# Mutations in a minibinder designed against an ArnR1-like winged helix-turn-helix protein

The target was an ArnR1-like winged helix-turn-helix domain-containing protein from Sulfolobaceae.

Target sequence: MKFSAVNELHVVWGIALLDKKVRVSLDKIIALLTALNDKGDLPLSESRKIVGDKTSHPVIIRVLERLKVIERYKKGKSHYIKLTELGKKVIAAYHELDKSIFE

Starting binder sequence: MSVEEKMLEIAKKIVESKTKEEKEKYANEFIKLIKENKDELNPSATYIKNVRLLYIAIFRVRNQ

Backbone model:
């Protein structure tokens, strides 16, 4: 798949996922964002389990952080991730789009 | 041309579009193609759908 640099969001997302030859891990990204939206903040280790792929997990976290969809913070001994306000809007819009396709 | 190939072609047009209006036009074409073929998406086409729907969601939220 070829990506032109028309939109930095597109280029970063597509390159990070496709260059790593990740196949189905995007459903895990949607699951991660949905879990954050439903359950609140997650330990970083929990997010790795949801993604399930050690190779793609740090890339996915970095991309989502660059997009400002998630933030990372430290609480006690552990690192956590949370949805930003932008991230909440994005996952809601994604689910609305996905839901509308099944009409 | 396969549904997967059609999806990739429209996704490329979204990326290459220079205006918000053109991007939205092709996003709607992508959504229409998926609606028309929702019962027959193979795993590869489903992956492309999810990537592009997330992209469209991000694009629309940022351009509200």

All structures and binding outcomes below are predictions from modeled complexes, not measurements.

## Binder helix 2 and the middle of helix 3

The first step, I31V, left predicted affinity essentially unchanged. In binder helix 2, Ile31 had only grazed target Leu97 and Ile101. The shorter valine packed against Ile101 and the binder shifted on the target, with its Leu53 losing contact with target Asp98. The starting design remained the incumbent, the best design so far.

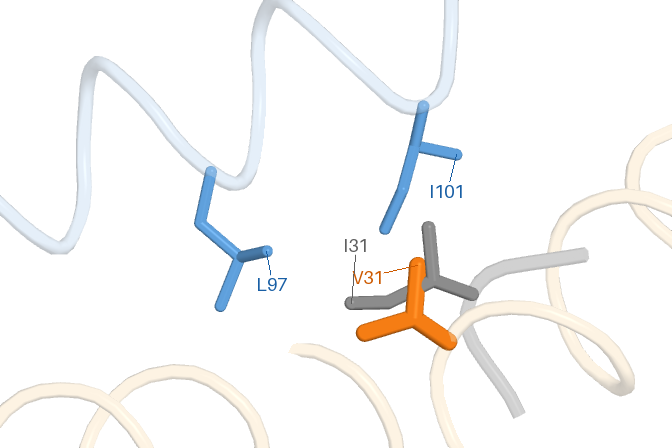
The I31V mutation beside target Leu97 and Ile101, with the old side chain in gray, the new one in orange and target residues in blue. Dashes in these pictures mark polar contacts in a single prediction; a bond that most other predictions lack is treated as absent in the text.

With R52M, predicted affinity increased greatly. Arg52, in helix 3, had made only marginal contact with target His10, whereas methionine packed against target Leu9. The binder also repositioned, and helix 1 gained contacts: its Leu8 met target Leu9, its Val15 met target Val12, and its Lys12 formed a salt bridge with target Glu8. Binder Leu54 and Arg62 lost packing on target Tyr94 and Leu86, respectively. A flexible, nonpolar side chain probably suited this hydrophobic surface better than a charged one, and the mutant became the incumbent.

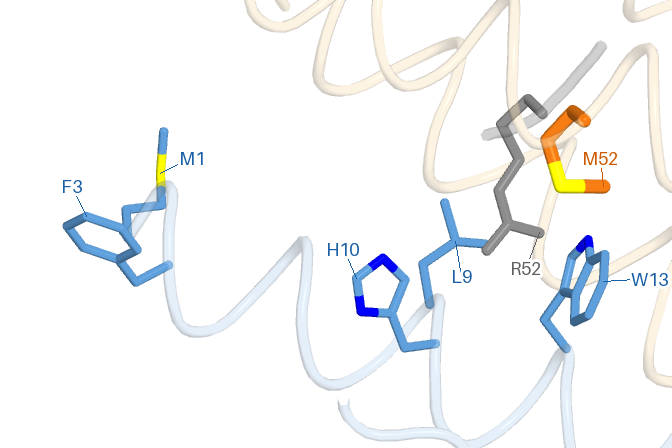
R52M with target Met1, Phe3, Leu9, His10 and Trp13.

The calculation had no clear preference for or against I56V. Both side chains at this helix 3 position packed on target Leu97, so the extra carbon of isoleucine appeared dispensable. The incumbent was retained.

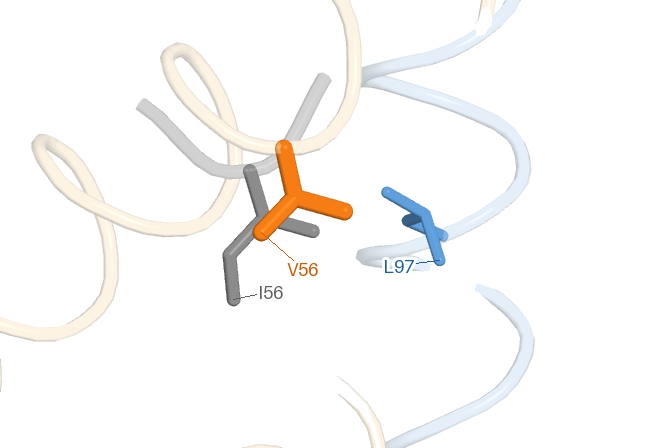
I56V next to target Leu97.

## The binder loop and both ends of helix 3

K38H/A57I was strongly disfavored by the calculation. In the binder loop, Lys38 had rested on target Phe102; histidine kept that contact and added packing and a backbone hydrogen bond with target Ile101. In helix 3, Ala57 had lain against target Ala93 and Tyr94, while isoleucine touched Val90, Ala93 and Leu97. Helix 1 lost the recently acquired contacts of binder Leu8 with target Leu9 and of binder Lys12 with target Glu8. A branched side chain may have been too bulky at position 57, although this step did not separate the two mutations. Neither was kept.

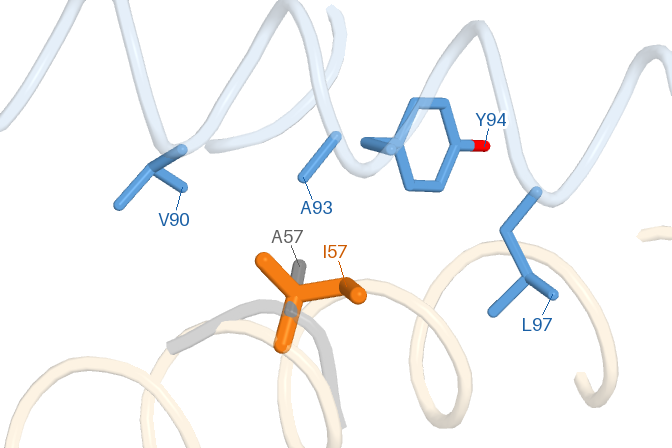
A57I among target Val90, Ala93, Tyr94 and Leu97.

S44E/V51A gave a much better predicted binder. Ser44, at the start of helix 3, had no persistent target contact, but glutamate hydrogen-bonded to the backbone of target Ala5 and Val6 and packed on Val6. Ala51 preserved the contact with target Leu26 and the backbone hydrogen bond to target Trp13, and exchanged valine's packing on Trp13 for packing on Leu9. Binder Tyr47 also reached target Leu9, and binder Lys12 reached target Val12. The new polar anchor, a closer fit around the smaller residue, or both could have been responsible. The two mutations joined R52M in the incumbent.

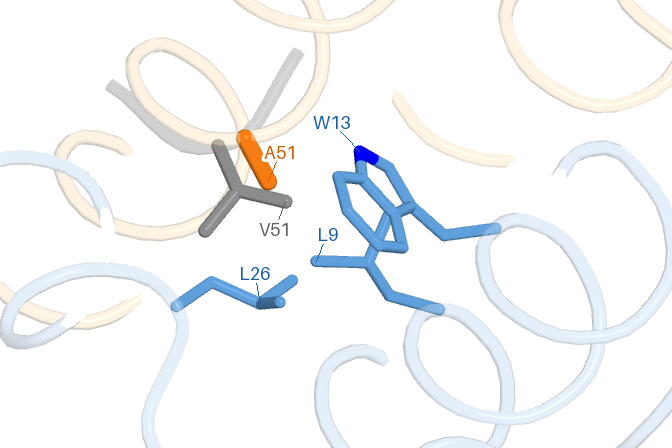
V51A with target Leu9, Trp13 and Leu26.

## Helix 3 and its polar contacts

N50D/L53P underperformed the incumbent in silico by a wide margin. Binder Asn50 had hydrogen-bonded to target Asp27 and Tyr94. Aspartate retained only a backbone hydrogen bond with Tyr94 and sat near the like-charged target Asp98. Binder Leu53 had covered target Tyr94, Leu97, Asp98 and Ile101, but proline reached only the first two. Proline also lacks the amide hydrogen needed in the middle of a helix, so distortion of helix 3 was a plausible cause, though not an isolated one. The pair was discarded.

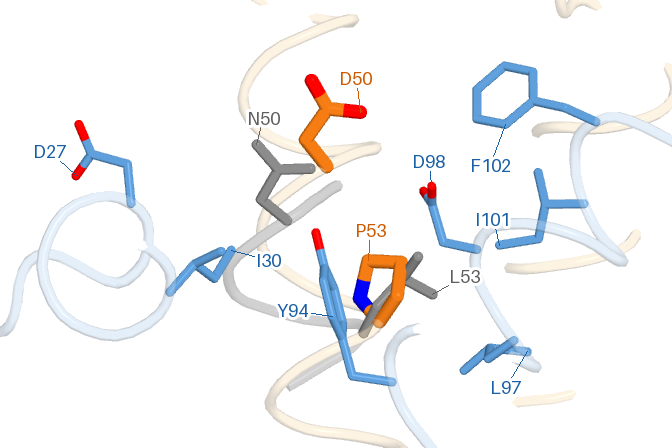
L53P and N50D near target Asp27, Tyr94, Leu97, Asp98 and Ile101.

Predicted affinity decreased sharply with E44D/N50D. Asp44, one methylene shorter than glutamate, packed on target Met1 and Val6 but no longer hydrogen-bonded to the backbone of Ala5 and Val6. Binder Asp50 again lost the bond to target Asp27 and lay near Asp98, while still bonding to Tyr94. The shorter acid at position 44 may have lacked the necessary reach, but the two effects could not be separated here. The incumbent stood.

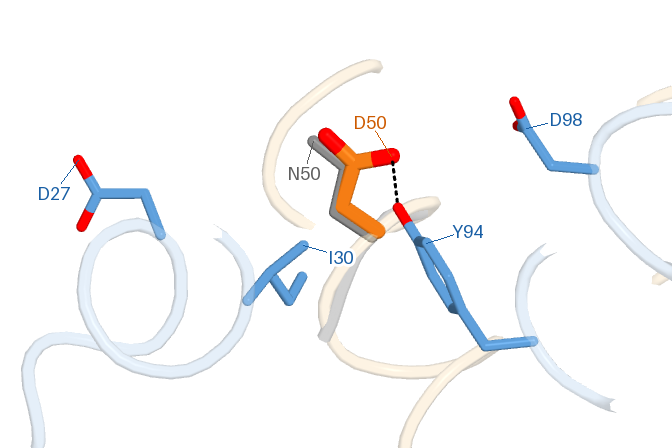
N50D with target Asp27, Ile30, Tyr94 and Asp98.

R62E made the design far less likely to bind, by the model. Near the end of helix 3, Arg62 had hydrogen-bonded to the backbone of target Leu67, whereas glutamate made no lasting contact. Arginine can donate a hydrogen bond to a backbone carbonyl and a carboxylate cannot, which likely accounted for part of the loss. Farther away, binder Leu8 and Tyr47 both lost their packing on target Leu9. Arginine was kept.

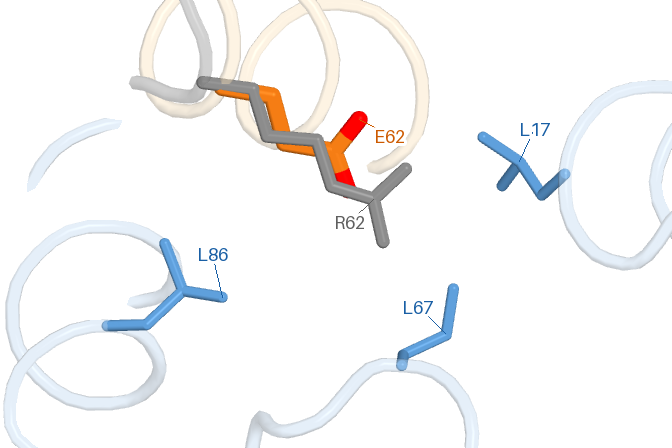
R62E beside target Leu17, Leu67 and Leu86.

## The central face of helix 3

Y55L/I58A performed about as well as the incumbent in silico. Leu55 kept the tyrosine's contact with target Leu17 and added Trp13, while Ala58 kept target Val90 but gave up Leu17. Binder Leu54 moved from target Trp13 to Ile30 and Tyr94, and binder Val61 lost target Leu86. This nonpolar patch seemed able to redistribute its packing at little cost. The mutations were not carried forward.

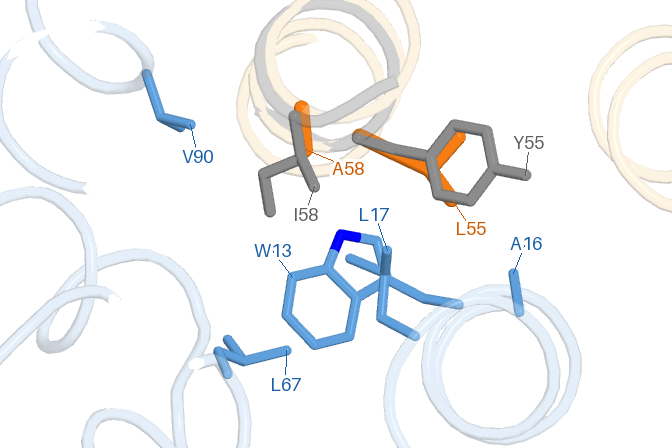
Y55L and I58A with target Trp13, Ala16, Leu17, Leu67 and Val90.

On its own, N50D was neither favored nor disfavored by the calculation, and it was not adopted. Aspartate still bonded to target Tyr94, lost Asp27 and approached Asp98, while binder Leu54 gained contact with target Ile30. The nearby like charge was thus tolerated. This suggested that the two earlier losses involving N50D arose from L53P and E44D, either alone or in combination with it.

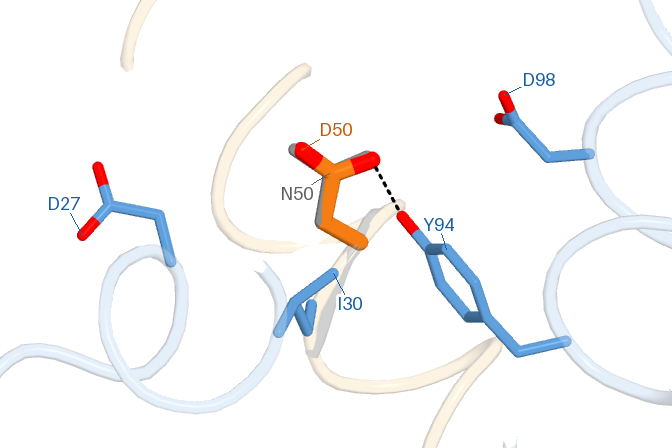
N50D alone, among target Asp27, Ile30, Tyr94 and Asp98.

## Helix 1 and side-chain size along helix 3

E4P/R60F produced no appreciable change in predicted affinity. Glu4, near the start of helix 1, had no regular partner on the target, and proline only brushed target Ala5. In helix 3, Arg60 had made glancing contact with target Leu97, and phenylalanine found no steady contact. Both positions were peripheral, which probably explained their tolerance. The incumbent was unchanged.

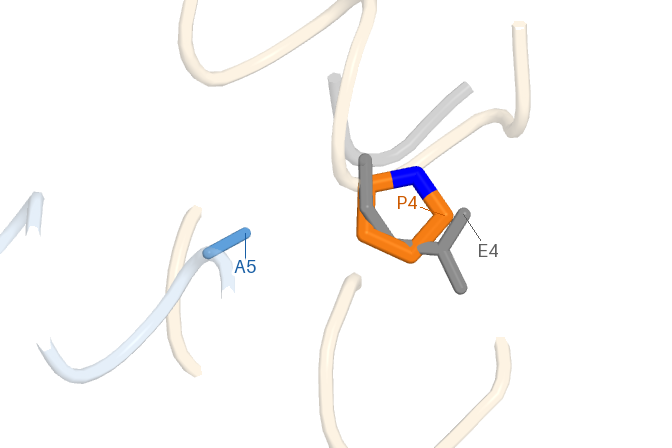
E4P near target Ala5.

V15H/L53F was a comparable predicted binder to the incumbent and did not replace it. In helix 1, His15 maintained valine's contacts with target Val12 and Ala16 and added Ile15. Phe53 covered the same four target residues as leucine: Tyr94, Leu97, Asp98 and Ile101. Position 53 therefore seemed to have room for an aromatic ring, in contrast to the poor result with the proline-containing pair.

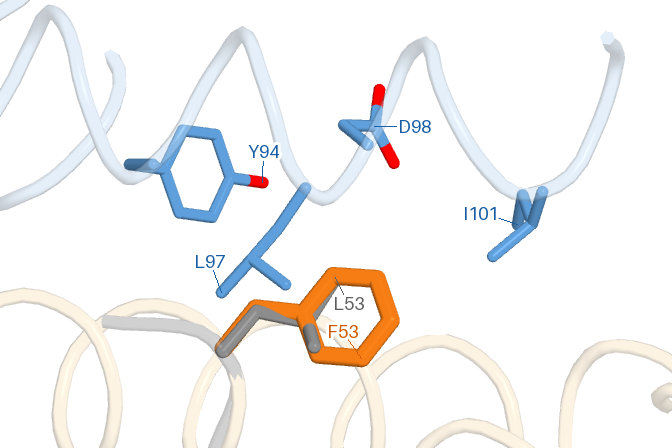
L53F against target Tyr94, Leu97, Asp98 and Ile101.

The calculation heavily disfavored A51R/L54W. Arg51 kept alanine's packing on target Leu9 and Leu26 and formed a salt bridge with target Asp27, but lost the backbone hydrogen bond to Trp13. Binder Leu54 had packed on Trp13, whereas tryptophan reached target Ile30, Leu33, Val90, Ile91 and Tyr94. Despite these additions, binder Tyr47 lost its packing on target Leu9 and its hydrogen bond to the Leu26 backbone. One or both large side chains may have disturbed the seating of helix 3, and the pair was dropped.

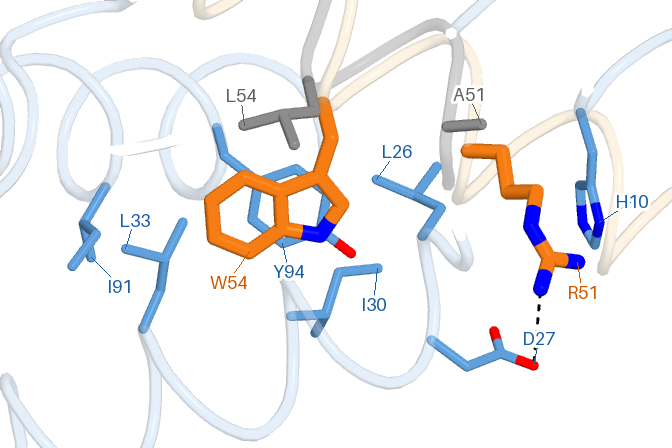
L54W and A51R with target Leu26, Asp27, Ile30, Leu33, Ile91 and Tyr94.

V61F yielded a much poorer predicted binder and was set aside. Binder Val61 had nestled against target Leu86, Lys89 and Val90, but phenylalanine touched only Lys89 and Ala93. The ring was probably too large for the site that valine occupied. Because the Leu86 contact had been lost without penalty in Y55L/I58A, the added bulk or the loss of Val90 was the likelier cause.

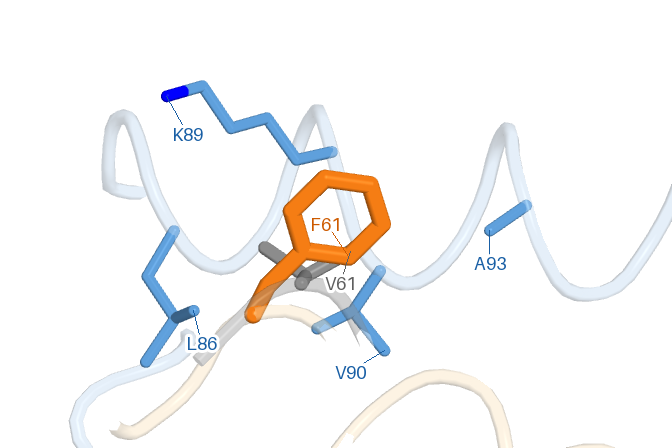
V61F beside target Leu86, Lys89, Val90 and Ala93.

## Helix 1 and the binder loop

L8N lowered predicted affinity substantially. In helix 1, Leu8 had packed on target Ala5, Glu8 and Leu9, and asparagine retained only Ala5. Binder Lys12 also lost its packing on target Glu8 and Val12, and binder Tyr47 its packing on target Leu9. A short polar amide was presumably a poor substitute for leucine in this hydrophobic cluster, so leucine stayed.

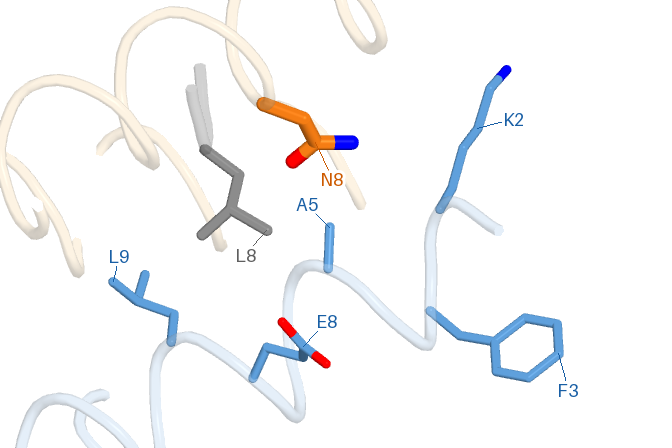
L8N with target Phe3, Ala5, Glu8 and Leu9.

K38Q was level with the incumbent in silico and was not retained. In place of the loop lysine's contact with target Phe102, glutamine packed on target Ile101 and hydrogen-bonded to its backbone. Histidine had made similar contacts with Ile101 in K38H/A57I, which pointed toward A57I as the cause of that loss without proving it.

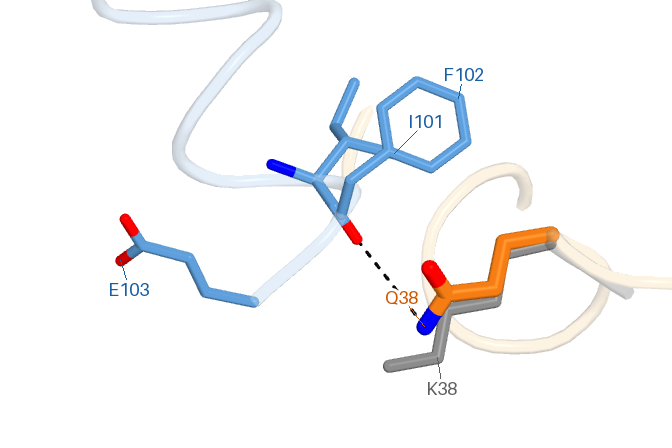
K38Q near target Ile101, Phe102 and Glu103.

## What the predictions favor at this interface

The best design overall carried S44E/V51A/R52M. It was a far better predicted binder than the starting design, and its interface was modeled with confidence.

Final binder sequence: MSVEEKMLEIAKKIVESKTKEEKEKYANEFIKLIKENKDELNPEATYIKNAMLLYIAIFRVRNQ

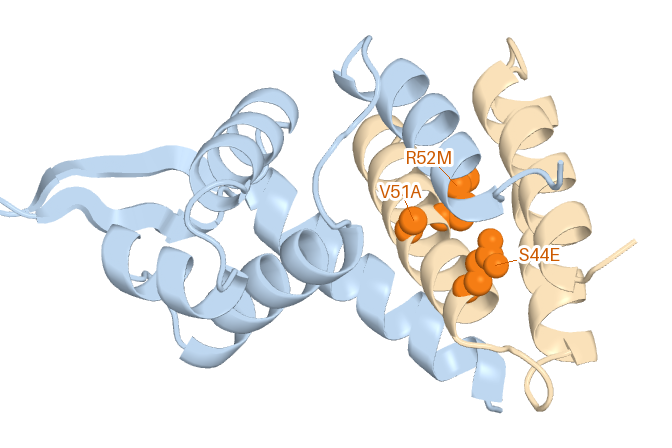
The final complex, with the target in pale blue, the binder in pale orange and the side chains that differ from the start as orange spheres.

The predictions favored a largely nonpolar helix 3, supported by helix 1. Target Leu9 was a focal point, contacted by binder Leu8, Tyr47, Ile48, Ala51 and Met52. Methionine was preferred to arginine at position 52, and leucine to asparagine at position 8. On the other side of helix 3, leucine or phenylalanine at position 53 covered target Tyr94, Leu97 and Ile101. The best design had small residues at positions 51 and 57, leucine at 54, and a compact valine at 61 against target Val90.

Polar contacts to the target backbone flanked this core, and the model favored long side chains for them: glutamate at binder position 44 for target Ala5 and Val6, and arginine at 62 for target Leu67. The substitutions tried at binder positions 4, 15, 31, 50, 55, 56, 58 and 60, and glutamine at 38, could be accommodated without predicted gain.

The clearest features to avoid were a charged arginine at 52, asparagine at 8, phenylalanine at 61 and glutamate at 62. Proline at 53, aspartate at 44 and bulky residues at 51, 54 or 57 were also suspect, although each was tested only alongside another mutation.